# Side-chain requirements of a minibinder for ribosomal protein bS20

The target is the bacterial small ribosomal subunit protein bS20.

Target sequence: MANHKSALKRNRQSIVRRDRNRINRSKVKTVIKKIEAAMEVEDSVEKAQEALVAAIPVIERASVKGAFHKKTASRKVSRLTKKVNNFARSKESAA

Starting minibinder: LNEDDLDDLEAIRALAELVAIAAAAGSEKVFEKALPRLYRAQTALIEKIRRREAENGGGAPEQNQ

The two are predicted to dock like this:
Amino acid sequence: MANHKSALKRNRQSIVRRDRNRINRSKVKTVIKKIEAAMEVEDSVEKAQEALVAAIPVIERASVKGAFHKKTASRKVSRLTKKVNNFARSKESAA
Amino acid sequence: LNEDDLDDLEAIRALAELVAIAAAAGSEKVFEKALPRLYRAQTALIEKIRRREAENGGGAPEQNQ
């Protein structure tokens, strides 16, 4: 049956796509953790801002590839940016 | 403006603050990455609103007493 080979190929491609989406989501979680660590552990405004600007394209690319809805990605970026700005502002006041 | 548009405006304000902080600190790498993001966010919101207005048609009166 010729369709058995096509079904196996389709199943393999579905598994690859699913793994790719998981990898992209994992990349997003990693870059978010780097931002949070820069604020909570390293306590560095510069590192937090650098981590944020590096994270934004990762989050946006994950959305383009279908790992997130576009609106979910936009809200993640906005909330992370607000956190970093608030962190930077609090460090200025404490100094 | 709806709730979604308000979220977009908040994102624009946060990016503008990041750009201002980076410019004041001389953080060129942060500034260079953040500024295009700000323009893109502003453009996307404007295009969304214009598309919505085009779907609702033109010529609606803008004043009421």
């Amino acid at each position: 049956m010729a369709n058995h080979k096509s079904a196996l190929k389709r199943n393999r491609q579905s598994i690859v796509r699913r793994d790719r989406n998981r990898i992209n989501r994992s990349k997003v979680k990693t870059v978010i953790k780097k931002i949070e660590a820069a604020m909570e552990v390293e306590d560095s405004v510069e590192k937090a801002q650098e981590a944020l600007v590096a994270a934004i394209p990762v989050i946006e690319r994950a959305s383009v590839k279908g790992a997130f809805h576009k609106k979910t990605a936009s809200r993640k970026v906005s909330r992370l940016t607000k956190k970093v700005n608030n962190f930077a502002r609090s460090k200025e006041s404490a100094a | 403006l709806n709730e979604d548009d308000l979220d977009d405006l908040e994102a624009i304000r946060a990016l503008a603050e990041l750009v201002a902080i980076a410019a004041a600190a001389g953080s060129e790498k942060v500034f260079e990455k953040a500024l295009p993001r700000l323009y893109r966010a502003q453009t996307a919101l404007i295009e969304k609103i214009r598309r919505r207005e085009a779907e609702n048609g033109g010529g609606a009166p803008e004043q009421n007493q």

All structures and binding outcomes described here are predictions from modelled interfaces, not measurements.

## The helical binding face

Round 1 changes binder Glu17 to Asp, Leu18 to Ser and Val30 to Ser. Glu17 forms a salt bridge with target Arg89, Leu18 lies against target Gln49, Leu52 and Thr81, and Val30 meets target Gln49 and Glu50. The resulting binder is predicted to be a far weaker hit than the starting design, which remains the incumbent, or best design so far. No reliable pose emerges, plausibly because the shorter side chains give up both reach and nonpolar surface.

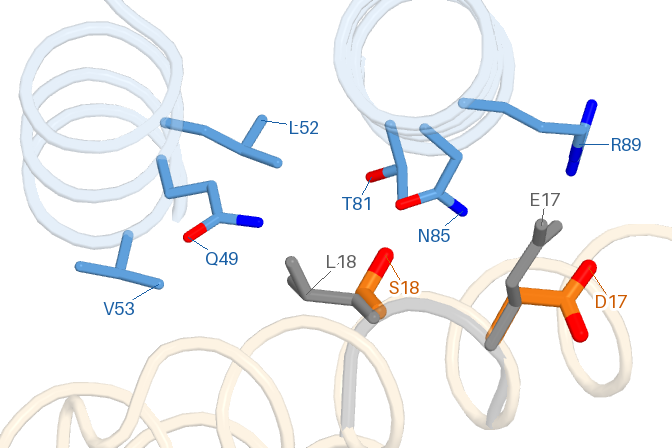
Leu18 to Ser and Glu17 to Asp, overlaid on the earlier pose near target Leu52 and Arg89, with old side chains gray, new ones orange and target residues blue. Each close-up shows one of several predicted models, with close polar atoms joined by dashes; the description keeps to bonds found in a majority of the models.

Round 2 mutates Asp7 to Trp, Leu15 to Tyr and Lys33 to Val. The original residues respectively pair with target Arg75, graze target Thr81 and rest on target Val53. Predicted binding is lower, and the pose is uncertain. Losing the Asp7 charge pair may contribute, but no mutation is isolated.

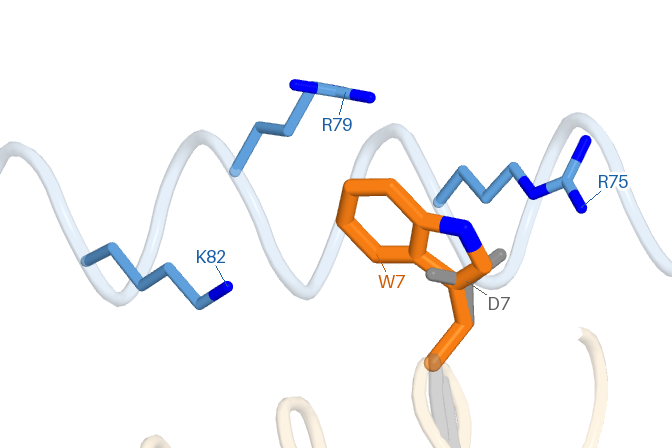
Asp7 to Trp, overlaid on the earlier pose near target Arg75.

Round 3 combines Ala11 to Tyr, Ala14 to Leu and Glu17 to Ser along the first helix, facing target Ser78, Thr81 and Arg89 respectively. Carrying these, the binder is expected to be far weaker than the incumbent. It cannot be placed confidently; added bulk may hold the helices apart while serine forfeits the salt bridge.

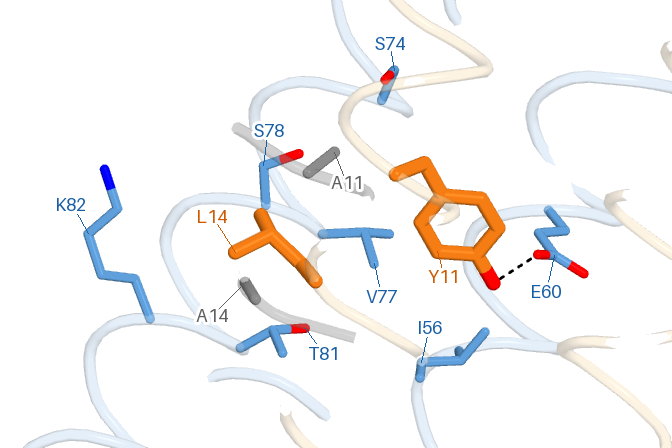
Ala14 to Leu and Ala11 to Tyr beside target Ser78 and Thr81.

Round 4 changes Glu17 to Gln, Ile21 to Glu and Arg37 to Gln. The first two positions contact target Asn85, while Arg37 touches target Ile56 and pairs with target Glu60. By the model's reckoning, this variant binds far more weakly. Its pose is unresolved, perhaps because it neutralizes salt-bridging residues and puts charge at a packing position.

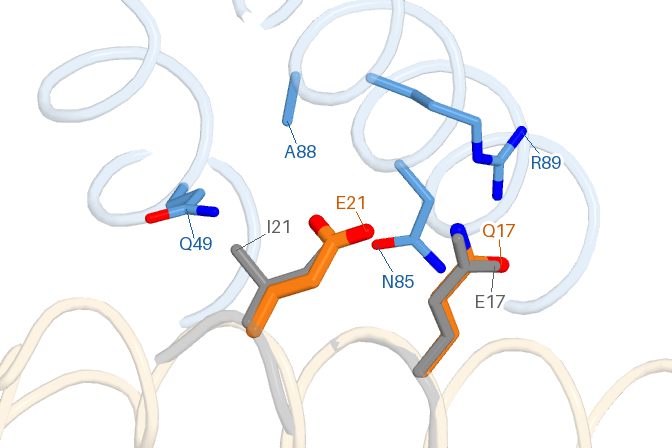
Ile21 to Glu and Glu17 to Gln, overlaid on the earlier pose near target Asn85 and Arg89.

Round 5 mutates Asp7 to Met and Leu18 to Asn, replacing the partners of target Arg75 and Leu52. The computed affinity trails the incumbent's by a wide margin. No dependable pose results, and a polar amide probably substitutes poorly for leucine, although the lost charge may also matter.

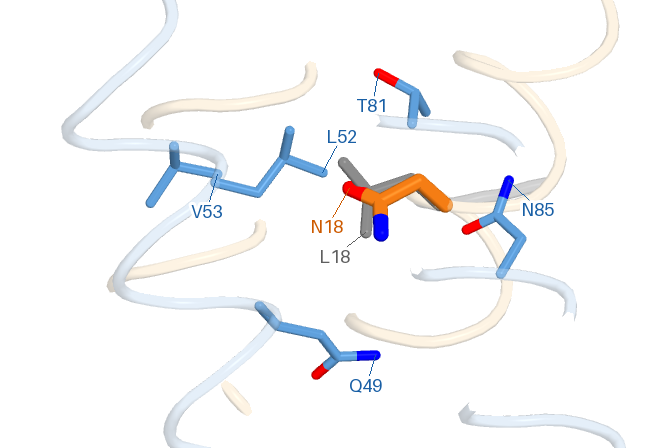
Leu18 to Asn, overlaid on the earlier pose near target Leu52 and Thr81.

Round 6 introduces Asp8 to Pro, Ala11 to Ser and Val30 to Leu. The first two positions lightly touch target Ser74 and Ser78, and Val30 sits against target Gln49 and Glu50. This binder is a far weaker predicted hit, with no settled placement. Proline may disrupt the first helix, though the other mutations could share responsibility.

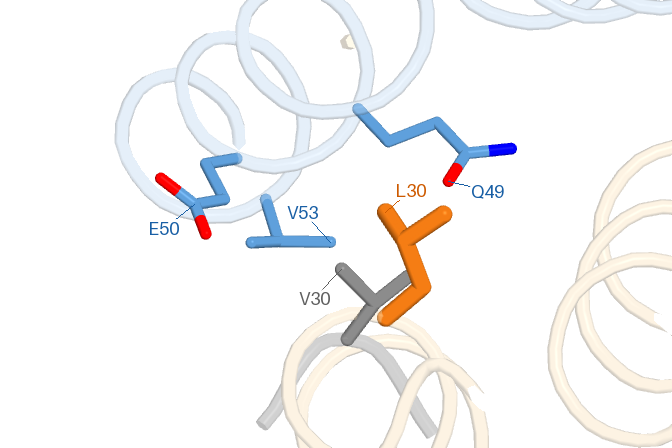
Val30 to Leu, overlaid on the earlier pose near target Gln49 and Glu50.

## The first helix and the adjoining loop

Round 7 changes Ala11 to Val, Ala14 to Asn and Ser27 to His. Ala11 grazes target Ser78, Ala14 contacts target Thr81 and Asn85, and the loop residue Ser27 just reaches target Gln49. Predicted binding is higher, and all three mutations enter the incumbent.

Val11 now rests against target Ser74 and Ser78. Asn14 hydrogen-bonds to the side chain and backbone of target Ser78 and lies against target Thr81 and Lys82. His27 meets target Val45 and Glu46 and hydrogen-bonds to target Gln49. Elsewhere, binder Ile21 gains contact with target Ala88, while binder Glu10 loses its salt bridge to target Lys82. Together, the moderately larger side chains appear to fill unused space.

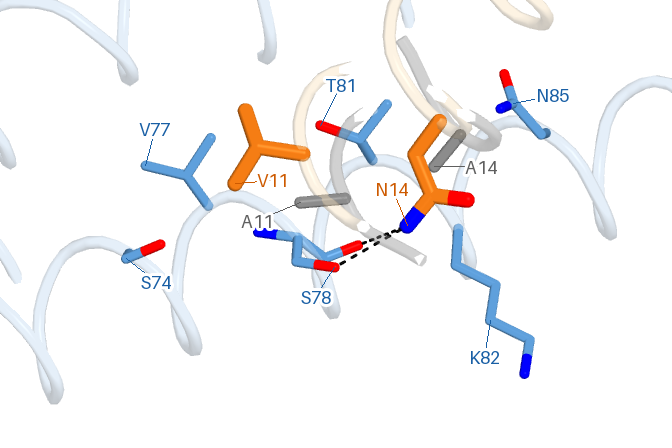
Ala14 to Asn and Ala11 to Val beside target Ser74, Ser78 and Thr81.

Round 8 mutates only Ile21 to Val, shortening the side chain that covers target Asn85 and Ala88. With valine, the binder is expected to be far weaker. Val21 loses both contacts and merely brushes target Gln49, while contacts also shift around distant target Lys71 and Ser74. Isoleucine's extra carbon seems to help seat the whole helix.

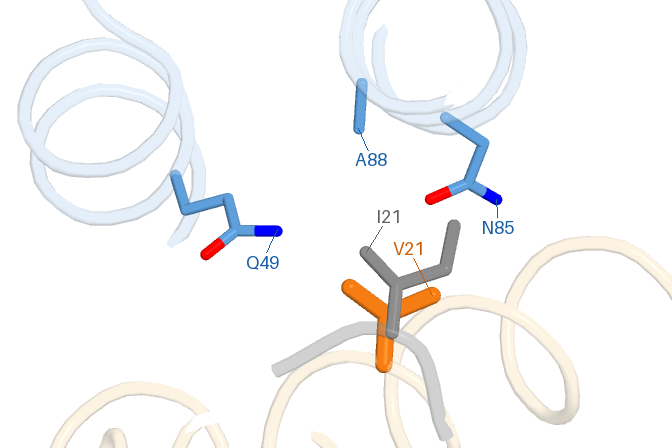
Ile21 to Val beside target Gln49, Asn85 and Ala88.

Round 9 pairs Asp4 to Lys, next to target Lys71, with Ile21 to Trp, over target Asn85 and Ala88. The model rates this variant a far weaker binder and finds no convincing pose. Tryptophan may be too large for the site, and the lysines may repel each other.

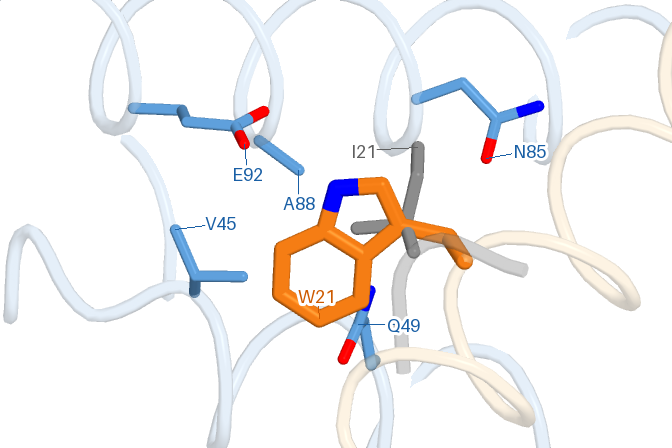
Ile21 to Trp beside target Gln49, Asn85 and Ala88.

Round 10 changes His27 to Asn and Glu62 to Lys. His27 contacts target Val45, Glu46 and Gln49, whereas Glu62 has no steady partner. The modelled affinity falls below the incumbent's. Asn27 keeps the hydrogen bond to target Gln49 but loses the packing, suggesting that the ring matters, although the distant charge reversal may contribute.

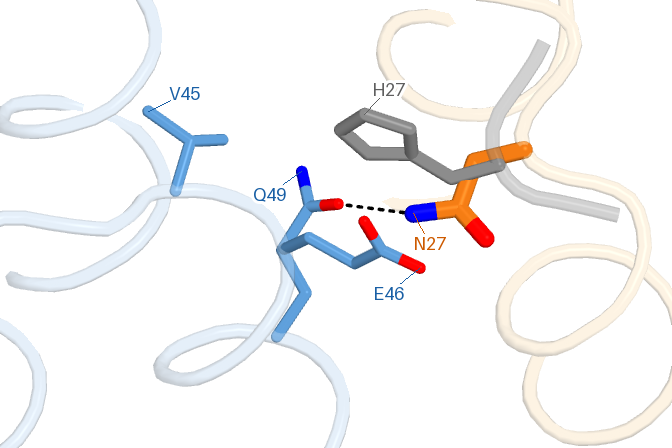
His27 to Asn beside target Val45, Glu46 and Gln49.

Round 11 mutates Leu18 to Lys and Ile21 to Gln, whose contacts include target Leu52 and Ala88 respectively. The binder is predicted to be a far weaker hit. Its placement is uncertain, consistent with both positions needing nonpolar side chains.

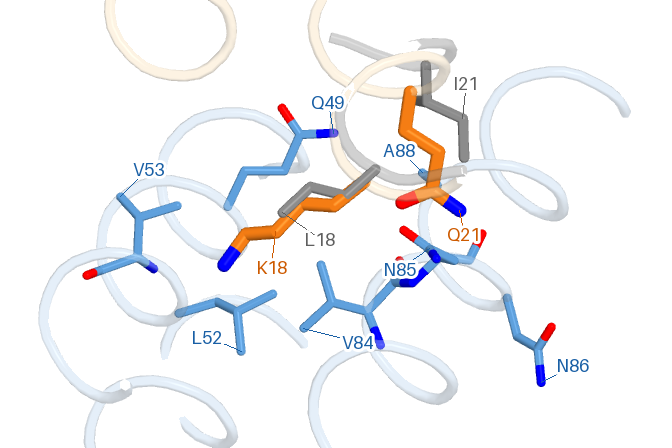
Leu18 to Lys and Ile21 to Gln, overlaid on the earlier pose near target Leu52 and Ala88.

Round 12 combines Asp4 to Trp, beside target Lys71, with Asn14 to His, replacing the hydrogen-bond partner of target Ser78. Predicted binding is about steady, and the incumbent stays. Trp4 still touches target Lys71, while His14 packs against target Ser78, Thr81 and Lys82 without the hydrogen bonds to serine. Packing may compensate for their loss.

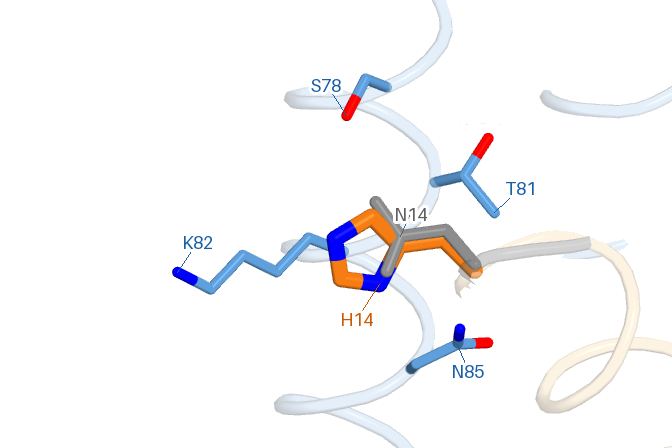
Asn14 to His beside target Ser78, Thr81 and Lys82.

Round 13 changes Leu18 to Glu alone, amid target Gln49, Leu52 and Thr81. Carrying glutamate, the binder is expected to be far weaker, and no reliable pose remains. The likely cost is burying a charge against nonpolar surface, in line with the earlier polar replacements here.

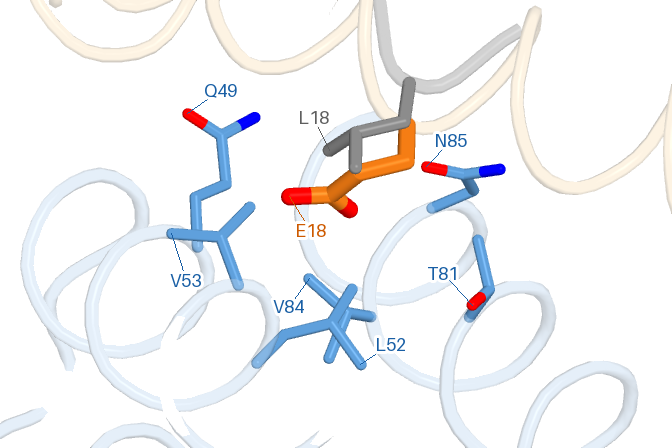
Leu18 to Glu, overlaid on the earlier pose near target Gln49, Leu52 and Thr81.

## The surface around target Ile56

Round 14 mutates Leu15 to Phe, where leucine only skims target Ile56 and Thr81. By the model's reckoning, the variant is a weaker binder. Phe15 packs against target Ile56 and Val77, but binder Val11 loses contact with target Ser74. The ring may gain its own contacts by displacing a neighbour's.

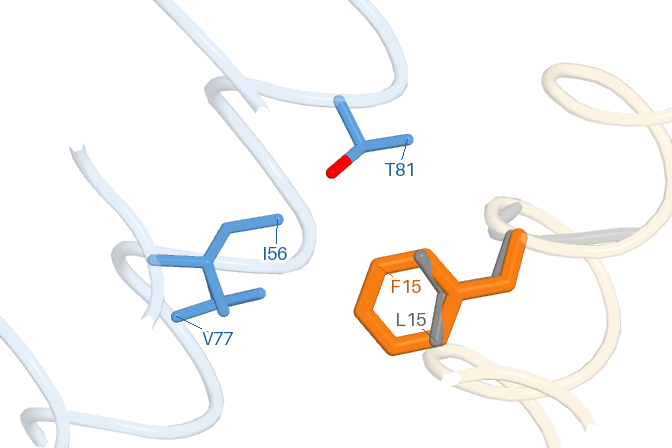
Leu15 to Phe beside target Ile56, Val77 and Thr81.

Round 15 changes Arg37 to Leu on the second helix, where arginine lies across target Ile56 and Pro57 and pairs with target Glu60. The predicted affinity exceeds the incumbent's, and the mutation is kept. Leu37 settles against target Val53 and Ile56, and binder Asp8 gains a hydrogen bond to target Ser74. Matching this hydrophobic patch apparently outweighs arginine's salt bridge.

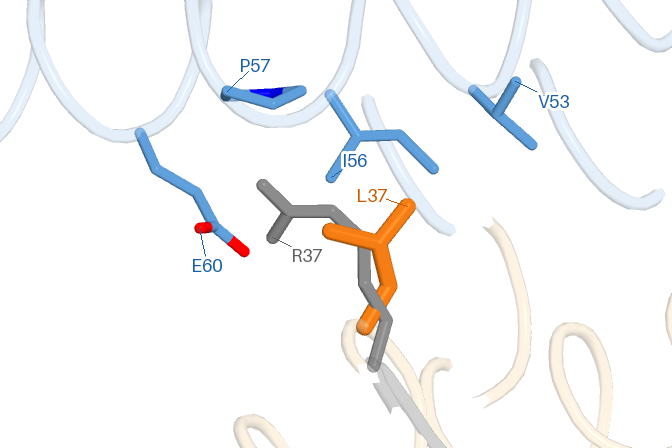
Arg37 to Leu beside target Val53, Ile56 and Glu60.

## The edge and centre of the interface

Round 16 introduces Asp4 to Ser and Tyr39 to Gln. In this incumbent, Asp4 forms a salt bridge with target Lys71, and Tyr39 makes no lasting target contact. The binder is a stronger predicted hit, and both mutations carry forward. Neither new residue steadily touches the target, so the contacts do not explain the gain.

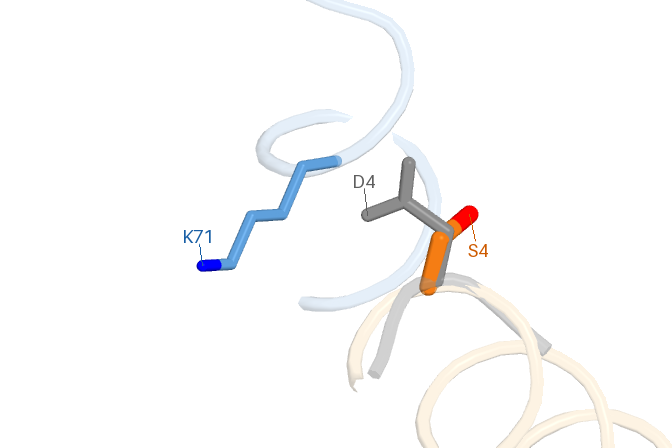
Asp4 to Ser, shown with target Lys71.

Round 17 changes Asn14 to Arg, replacing the residue nestled among target Ser78, Thr81 and Lys82, and returns the noncontacting Gln39 to Tyr. Modelled binding is far lower, with no trustworthy pose. Arginine may be too long, and unfavourably charged beside target Lys82, but the reversion could also contribute.

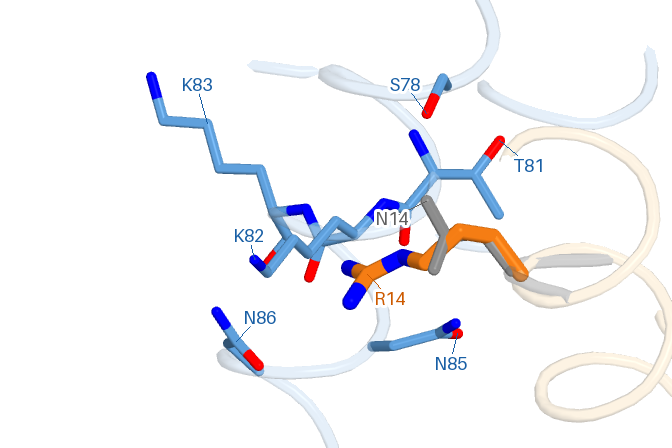
Asn14 to Arg, overlaid on the earlier pose near target Ser78 and Lys82.

## The interface as a whole

The best design comes from round 16 and is predicted to bind far better than the start. It carries Asp4 to Ser, Ala11 to Val, Ala14 to Asn, Ser27 to His, Arg37 to Leu and Tyr39 to Gln.

Final sequence: LNESDLDDLEVIRNLAELVAIAAAAGHEKVFEKALPLLQRAQTALIEKIRRREAENGGGAPEQNQ

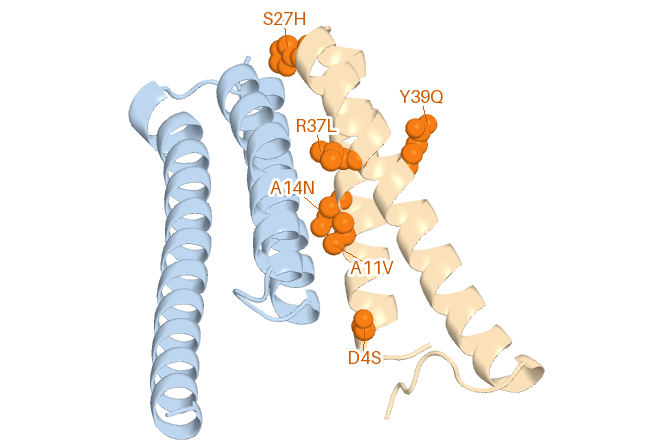
The final complex, with the target pale blue, the binder pale orange and side chains that differ from the start as orange spheres.

The predictions favor a binder anchored by well-sized aliphatic side chains: Leu18 against target Leu52 and Thr81, Ile21 against target Asn85 and Ala88, and Leu37 against target Val53 and Ile56. Single mutations support each of these. Combined mutations suggest valine at position 11, a medium-sized polar residue such as asparagine or histidine at 14, and histidine at 27 for both packing and hydrogen bonding. Binder Val30 and Lys33 extend the modelled packing, while binder Glu17 and Arg40 pair with target Arg89 and Glu60 respectively.

The predictions disfavor polar or charged residues at binder position 18, shortening Ile21, and an aromatic ring at 15. Less certainly, they argue against bulky or polar residues at 21, arginine at 14 and proline within the first helix.